Designing a helical minibinder against a mycobacterial ESAT-6-like protein

How does a small protein hold on to a long, largely helical surface? This site, on an ESAT-6-like protein from Mycobacteriaceae, mixes leucines and aromatic rings with small alanines and glycines and a scattering of charges. A binder has to cover the oily parts, follow their uneven contours and leave the charges with water or a partner.

The target sequence: MAGHLEVDTDAAFNTSRAVSTDAEELREGLVELSHEWANVSRGWSGAAASAYTPLFQEWEEGASKLVESLAESAHLLAEAASRYQEQDSGSAESVATTARAMGL

The starting binder, 92 residues built around two helices: SFLERVEEIRRALRRLKRKAEDFFEEEAEEFEEEVEEDEEEREERRERLREGARERKEAFRKIERFFDLLEDAVGNFSEALARQIEAAEENR

Here is the predicted structure of the unmutated complex.
Amino acid sequence: MAGHLEVDTDAAFNTSRAVSTDAEELREGLVELSHEWANVSRGWSGAAASAYTPLFQEWEEGASKLVESLAESAHLLAEAASRYQEQDSGSAESVATTARAMGL
Amino acid sequence: SFLERVEEIRRALRRLKRKAEDFFEEEAEEFEEEVEEDEEEREERRERLREGARERKEAFRKIERFFDLLEDAVGNFSEALARQIEAAEENR
């Protein structure tokens, strides 16, 4: 069976849905953290409070980019699984490409 | 890579934690400086400052819990995707 690859599309769709749900919850949680941090930082005055605001912003930006990348990768996995149901060799390579984008 | 970005964020969080701990302690030290108010007014100010400091520490704990959830989501996705690749290769 040279060149034949079988992808477990049910598992791929389930993984995509689970990760997309996680990403949405993380996205909403990050918004809430940003609001809460702004509130508690406003009540904390002085040079110390001013010094850590940019540190929080740097962390938040990195976390936001990672959450969005996770959501995009989950979507691409579902798209690859859909194509696999129609054409099995190319779709398996699409799954591998998604994994490489994640650094696996 | 995705995993490299996780490590960068982890290092940033550790730096933020150390700075936040120093900052929270600095604020607690500042609340004892005013003498123009009567004792009841000073005590109310102390209570407000203590409550503010507790709120900021709790907010930071929420940031740590958030990062744990983010790390878990990334790890779970990575493992699931690796299983997909291994299964596909074994059926070749």
């Amino acid at each position: 069976m040279a060149g034949h690859l079988e992808v477990d599309t049910d598992a791929a769709f389930n993984t995509s849905r689970a990760v997309s749900t996680d990403a949405e919850e993380l996205r909403e949680g990050l918004v809430e953290l940003s609001h809460e941090w702004a509130n508690v930082s406003r009540g904390w005055s002085g040079a110390a409070a001013s010094a850590y605001t940019p540190l929080f912003q740097e962390w938040e930006e990195g976390a936001s980019k990672l959450v969005e990348s996770l959501a995009e990768s989950a979507h691409l996995l579902a798209e690859a699984a859909s194509r696999y149901q129609e054409q099995d060799s190319g779709s398996a390579e699409s799954v591998a490409t998604t994994a490489r984008a994640m650094g696996l | 890579s995705f995993l490299e970005r996780v490590e960068e964020i982890r290092r940033a969080l550790r730096r933020l934690k150390r700075k936040a701990e120093d900052f929270f302690e600095e604020e607690a030290e500042e609340f004892e400086e005013e003498v123009e108010e009567d004792e009841e007014e000073r005590e109310e100010r102390r209570e407000r400052l203590r409550e503010g400091a507790r709120e900021r520490k709790e907010a930071f704990r929420k940031i740590e819990r958030f990062f744990d959830l983010l790390e878990d989501a990334v790890g779970n996705f990575s493992e699931a995707l690796a299983r997909q690749i291994e299964a596909a290769e074994e059926n070749r």

All structures and changes in binding described here come from computation, and none is a laboratory measurement. Each step makes two mutations in the binder and is compared with the running best, which at first is the starting design.

1. What happens when Arg56 goes to Gln and Gln84 to Met, both on the second helix? Predicted affinity falls sharply. Arg56 had rested against the target's Val40 and Trp44 and hydrogen-bonded to the Val40 backbone, while Gln84 bonded to the backbone of the target's Asp8. Shortening one side chain and making the other nonpolar may release both attachments, but the new complex is too uncertain to tell.

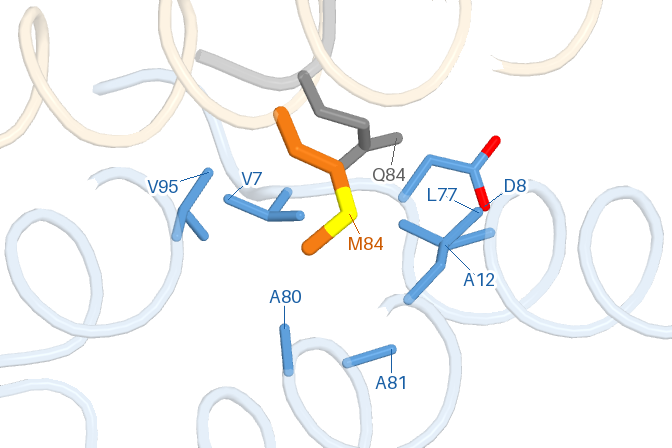
Gln84 to Met near the target's Val7, Asp8 and Ala12, with the old side chain gray, the new one orange and target residues blue. These views use one predicted model apiece and draw its polar contacts as dashes; the text follows the consensus of the predictions, so the two can differ.

2. How about Ala59 to Leu with Ser78 to His, also on the second helix? The modelled interaction gets stronger, and this pair enters the running best. Ala59 reached only the target's Trp37, whereas leucine spans Glu36, Trp37 and Val40. His78 meets the target's Leu104, where serine had no lasting partner. Extra buried surface at either position could explain the gain, which comes despite binder Glu27 losing its hydrogen bond to the target's Trp44.

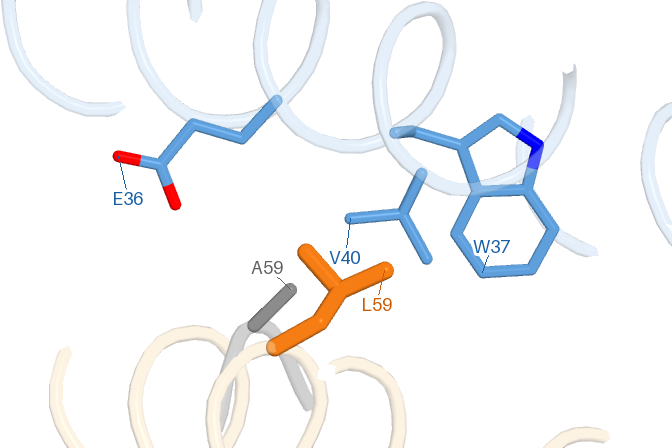
Ala59 to Leu beside the target's Glu36, Trp37 and Val40.

3. What do Ile9 to Phe and Phe23 to Tyr do on the first helix? They make the modelled interaction much weaker. Phe9 keeps the target's Trp59, Ala63 and Leu66 but loses Gly62, and Tyr23 meets the same target residues as before, Ala48 and Tyr52. Binder Arg15 also loses its salt bridge to the target's Glu58. Added bulk at either position may nudge the helix out of place.

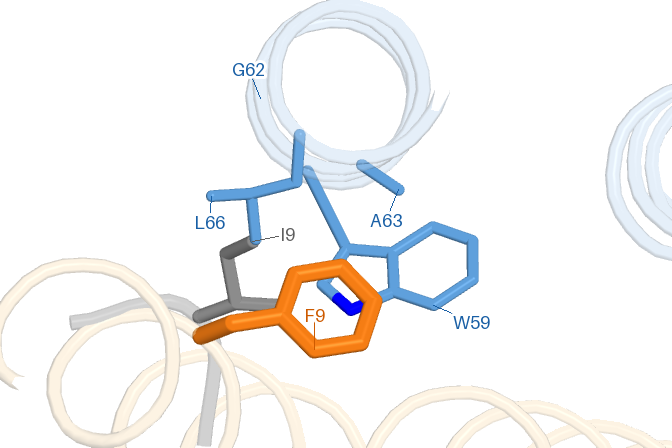
Ile9 to Phe among the target's Trp59, Gly62, Ala63 and Leu66.

4. And Ala20 to Tyr on the first helix, with Phe77 to Met on the second? Predicted affinity drops a long way. Ala20 only grazed the target's Tyr52, and the tyrosine now reaches Trp44. Met77 trades the target's Thr15 and Leu70 for Ala74 and Leu77. A flexible chain may fill this space less well than a flat ring, though the larger residue at 20 could also be responsible.

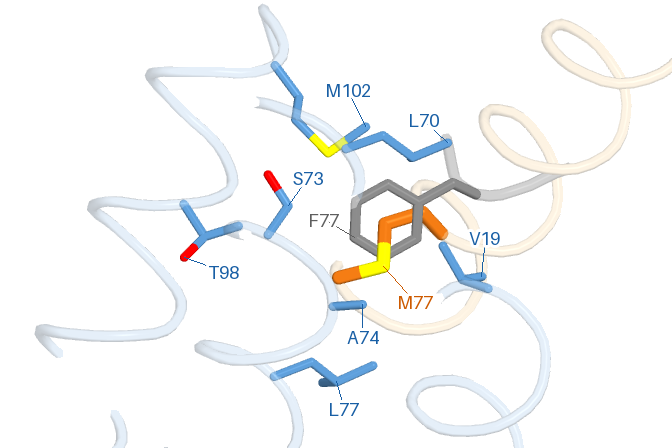
Phe77 to Met with the target's Val19, Leu70, Ser73, Ala74 and Leu77.

5. Where do Leu16 to Val and Arg92 to Ala lead? To a far weaker modelled interaction. Leu16, on the first helix, had nestled against the target's Trp37, Leu55 and Phe56, a cluster that the shorter valine may struggle to reach. Arg92, at the binder's tip, had touched the target's Leu5 and shared a backbone hydrogen bond with Gly3. No reliable arrangement emerges for the mutant, so the cause stays open.

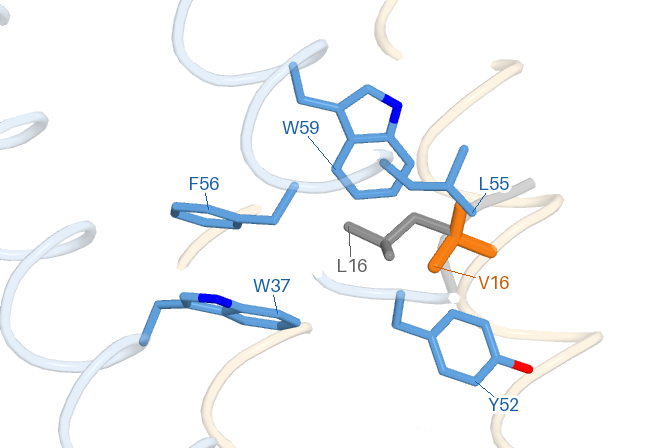
Leu16 to Val facing the target's Trp37, Leu55 and Phe56.

6. What is the effect of Phe66 to Ile and Gln84 to Val on the second helix? Predicted affinity holds about level, and the running best stays. Ile66 retains the target's Gly29, Leu30 and Leu33 while letting go of Leu26 and Trp59. Val84 cannot make glutamine's hydrogen bond to the target's Asp8 and only brushes Ala12. Neither the ring nor that bond seems essential, which points suspicion in step 1 toward binder position 56.

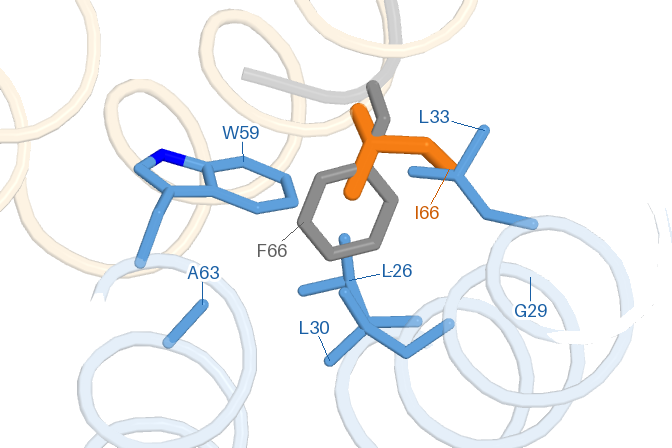
Phe66 to Ile beside the target's Leu26, Gly29, Leu30, Leu33 and Trp59.

7. How does the binder respond to Leu13 to Trp and Ile63 to Leu, one on each helix? The modelled interaction weakens greatly. Trp13 leans on the target's Trp59, which leucine had hardly reached. Leu63 keeps the target's Leu33 and Trp59 but loses Trp37 and Phe56. Leucine and isoleucine are the same size but branch differently, so shape may matter here, although the new tryptophan could also be crowding the site.

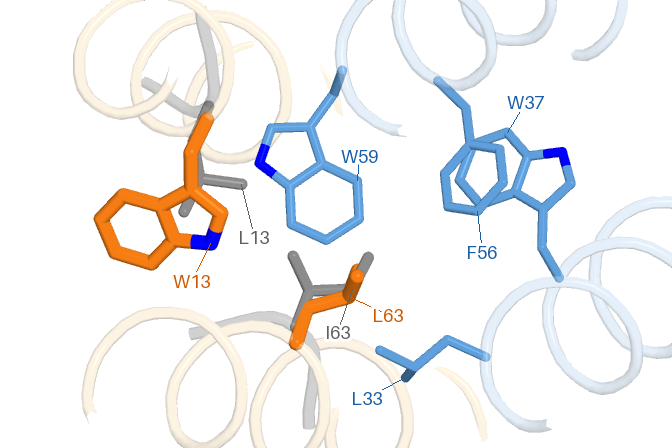
Ile63 to Leu and Leu13 to Trp around the target's Leu33, Trp37, Phe56 and Trp59.

8. What comes of Phe66 to Leu with Glu89 to Gln, near the binder's tail? Little changes in predicted affinity, and neither mutation is kept. Binder Leu66 covers the target's Leu26, Gly29 and Leu30, giving up Leu33 and Trp59. Neutral Gln89 loses glutamate's salt bridge to the target's Arg100. That bridge appears dispensable, and position 66 again accepts a smaller hydrophobic side chain.

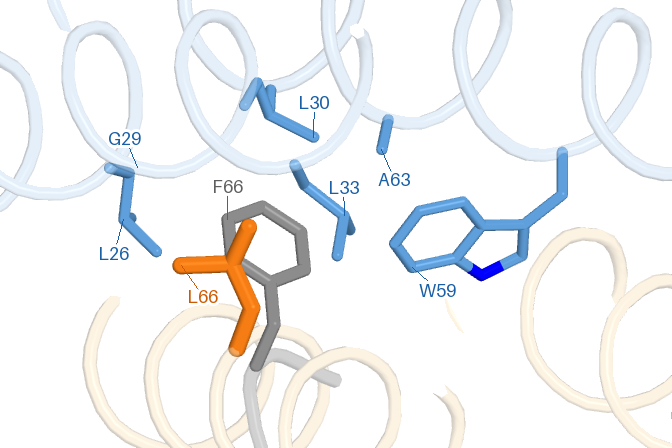
Phe66 to Leu with the target's Leu26, Gly29, Leu30, Leu33 and Trp59.

9. What about Arg15 to Asn on the first helix and Leu81 to His on the second? Predicted affinity falls steeply. The binder shifts, and neither new residue finds a stable partner. Arg15 had paired with the target's Glu58, which calls for a long, positively charged chain. Leu81 had sat among the target's Leu77, Ala99, Met102 and Leu104, oily company that probably suits histidine less well. Either loss could contribute.

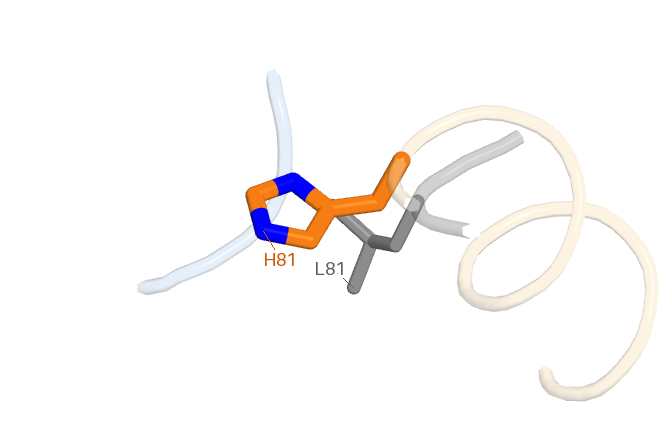
Leu81 to His, with the old binder laid onto the new pose and no target residue close enough to draw.

10. How do Arg56 to Glu and Phe77 to Leu fare? The modelled interaction is much weaker. Glu56 leaves the target's Trp44, plausibly because an aromatic face favors a long cation over a short anion. Binder Leu77 keeps the target's Leu70 and Ser73 and adds Leu77, but loses Thr15, Val19 and Met102. Both positions also featured in earlier large drops, though neither is changed alone.

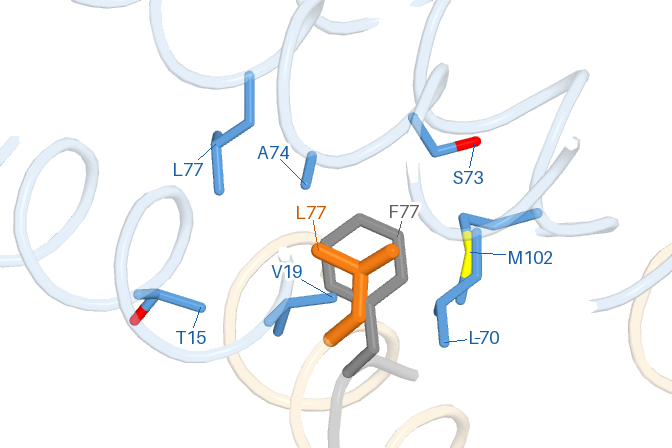
Phe77 to Leu near the target's Thr15, Val19, Leu70, Ser73 and Leu77.

11. What follows from Leu16 to Arg and Leu81 to Lys? Predicted affinity falls. The binder adopts a different pose, with Arg16 away from the target's Trp37, Leu55 and Phe56, instead touching Leu26 and forming a salt bridge with Asp22. Lys81 has no consistent contact. Burying charges in two hydrophobic patches would be costly, which may explain the move.

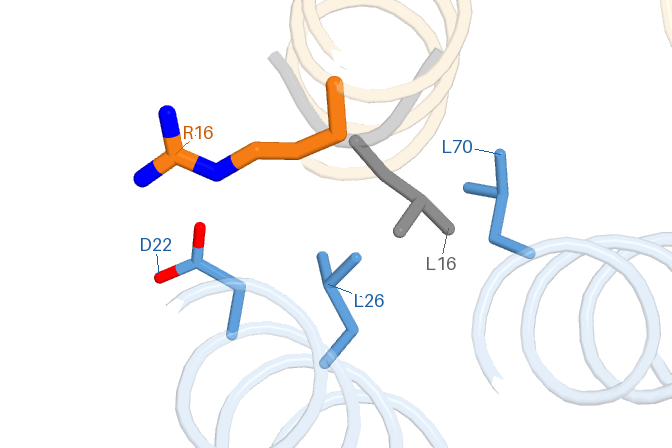
Leu16 to Arg by the target's Asp22, Leu26 and Leu70, with the old binder laid onto the new pose.

12. What do Ile9 to Val and Phe24 to Leu bring to the first helix? The modelled interaction is essentially unchanged, so the running best stands. Val9 still meets the target's Trp59, Gly62 and Ala63, losing only Leu66. Leu24 gives up the target's Trp44, while binder Leu16 and Arg56 pick up Tyr52. Set beside step 3, this suggests position 9 may tolerate shrinking more readily than growing.

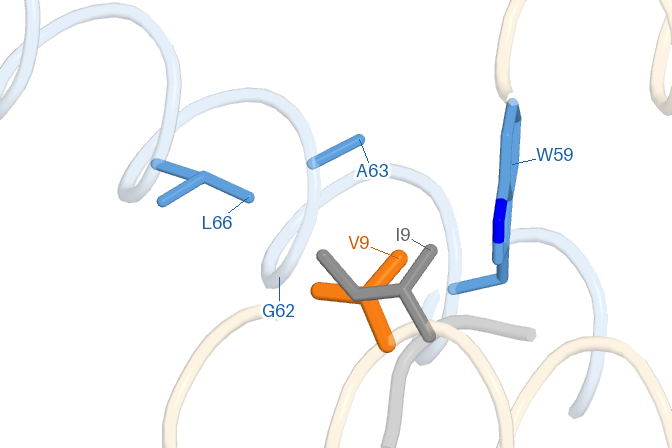
Ile9 to Val against the target's Trp59, Gly62, Ala63 and Leu66.

13. What happens with Leu16 to Ala and Arg92 to Ser? Predicted affinity takes a large fall. Ala16 holds only the target's Leu55, leaving Trp37 and Phe56, and Ser92 loses arginine's contacts with the target's Gly3 and Leu5. As in step 5, the two effects cannot be separated, but an underfilled hydrophobic cluster at binder position 16 would fit both results.

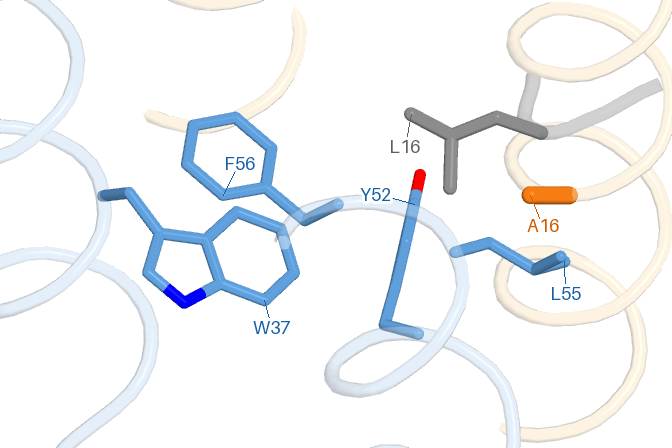
Leu16 to Ala opposite the target's Trp37, Tyr52, Leu55 and Phe56.

14. And Ile63 to Phe with Phe66 to Met, a turn apart on the second helix? The modelled interaction gets weaker. Phe63 meets the same target residues as isoleucine did, Leu33, Trp37, Phe56 and Trp59, while Met66 loses only Leu33. These contacts explain little. Since binder position 66 has tolerated other replacements, an awkward fit at 63 is a reasonable guess.

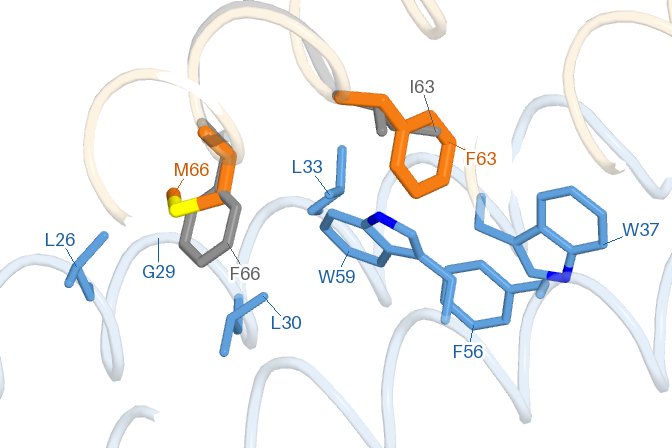
Phe66 to Met and Ile63 to Phe with the target's Leu26, Leu30, Leu33, Trp37, Phe56 and Trp59.

15. How does the design take Leu13 to Ile and Val74 to Thr? Predicted affinity falls heavily. The model cannot place the binder with confidence, so the new contacts are unknown. Leu13 had only skimmed the target's Trp59, and Val74, on the second helix, lay against the target's Leu66. Threonine may bring a hydroxyl into an oily seam, or the altered shape at 13 may disturb the binder's own packing.

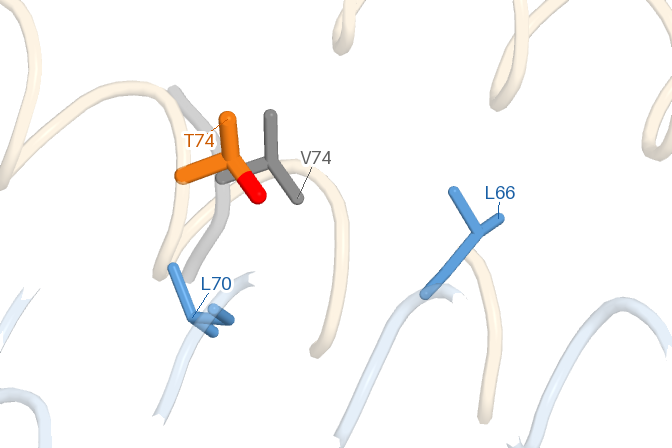
Val74 to Thr next to the target's Leu66 and Leu70.

16. What results from Phe23 to Ala and Ala73 to Val, one on each helix? Predicted affinity rises, and both mutations join the running best. Ala23 loses the target's Ala48 but keeps Tyr52. Val73 adds the target's Leu26 to alanine's contact with Asp22, and nearby, binder Leu69 gains the target's Leu26 and binder Val74 gains the target's Leu70. Fuller coverage of these leucines, less bulk at 23, or both could be responsible.

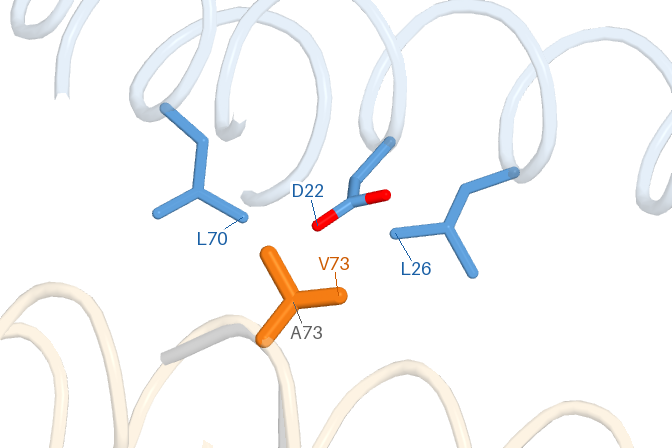
Ala73 to Val beside the target's Asp22, Leu26 and Leu70.

The best design overall comes from step 16 and carries Phe23 to Ala, Ala59 to Leu, Ala73 to Val and Ser78 to His. Its modelled interaction is far stronger than the starting binder's, and its interface is predicted with confidence.

The final sequence: SFLERVEEIRRALRRLKRKAEDAFEEEAEEFEEEVEEDEEEREERRERLREGARERKELFRKIERFFDLLEDVVGNFHEALARQIEAAEENR

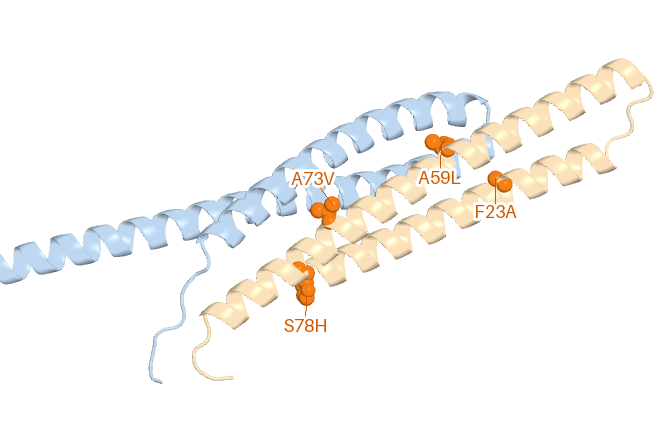
The whole final complex, with the target pale blue, the binder pale orange and side chains that differ from the start as orange spheres.

So what does this target want? Because the mutations come in pairs, single positions are judged by inference. The predictions favor a well-fitted hydrophobic strip: binder Leu16 and Ile63 against the target's Trp37 and Phe56, a compact branched residue at 9 by the target's Trp59, and Val74 against the target's Leu66 and Leu70. Farther along, they favor binder Phe77 over the target's Thr15 and Val19, and Leu81 against the target's Leu77. Around the edges, they favor arginines at 15 and 56, facing the target's Glu58 and Trp44, along with Leu59, Val73 and a small residue at 23. Position 66 accepts phenylalanine, leucine or isoleucine. His78 arrives with a gain but has no steady contact in the final model.

The predictions argue against polar or charged residues at binder positions 16, 74 and 81, shorter side chains at 16 and 77, and a ring at 9 or 63. They also favor leaving Leu13 and Arg92 alone, since every pair that alters either one lowers predicted affinity sharply.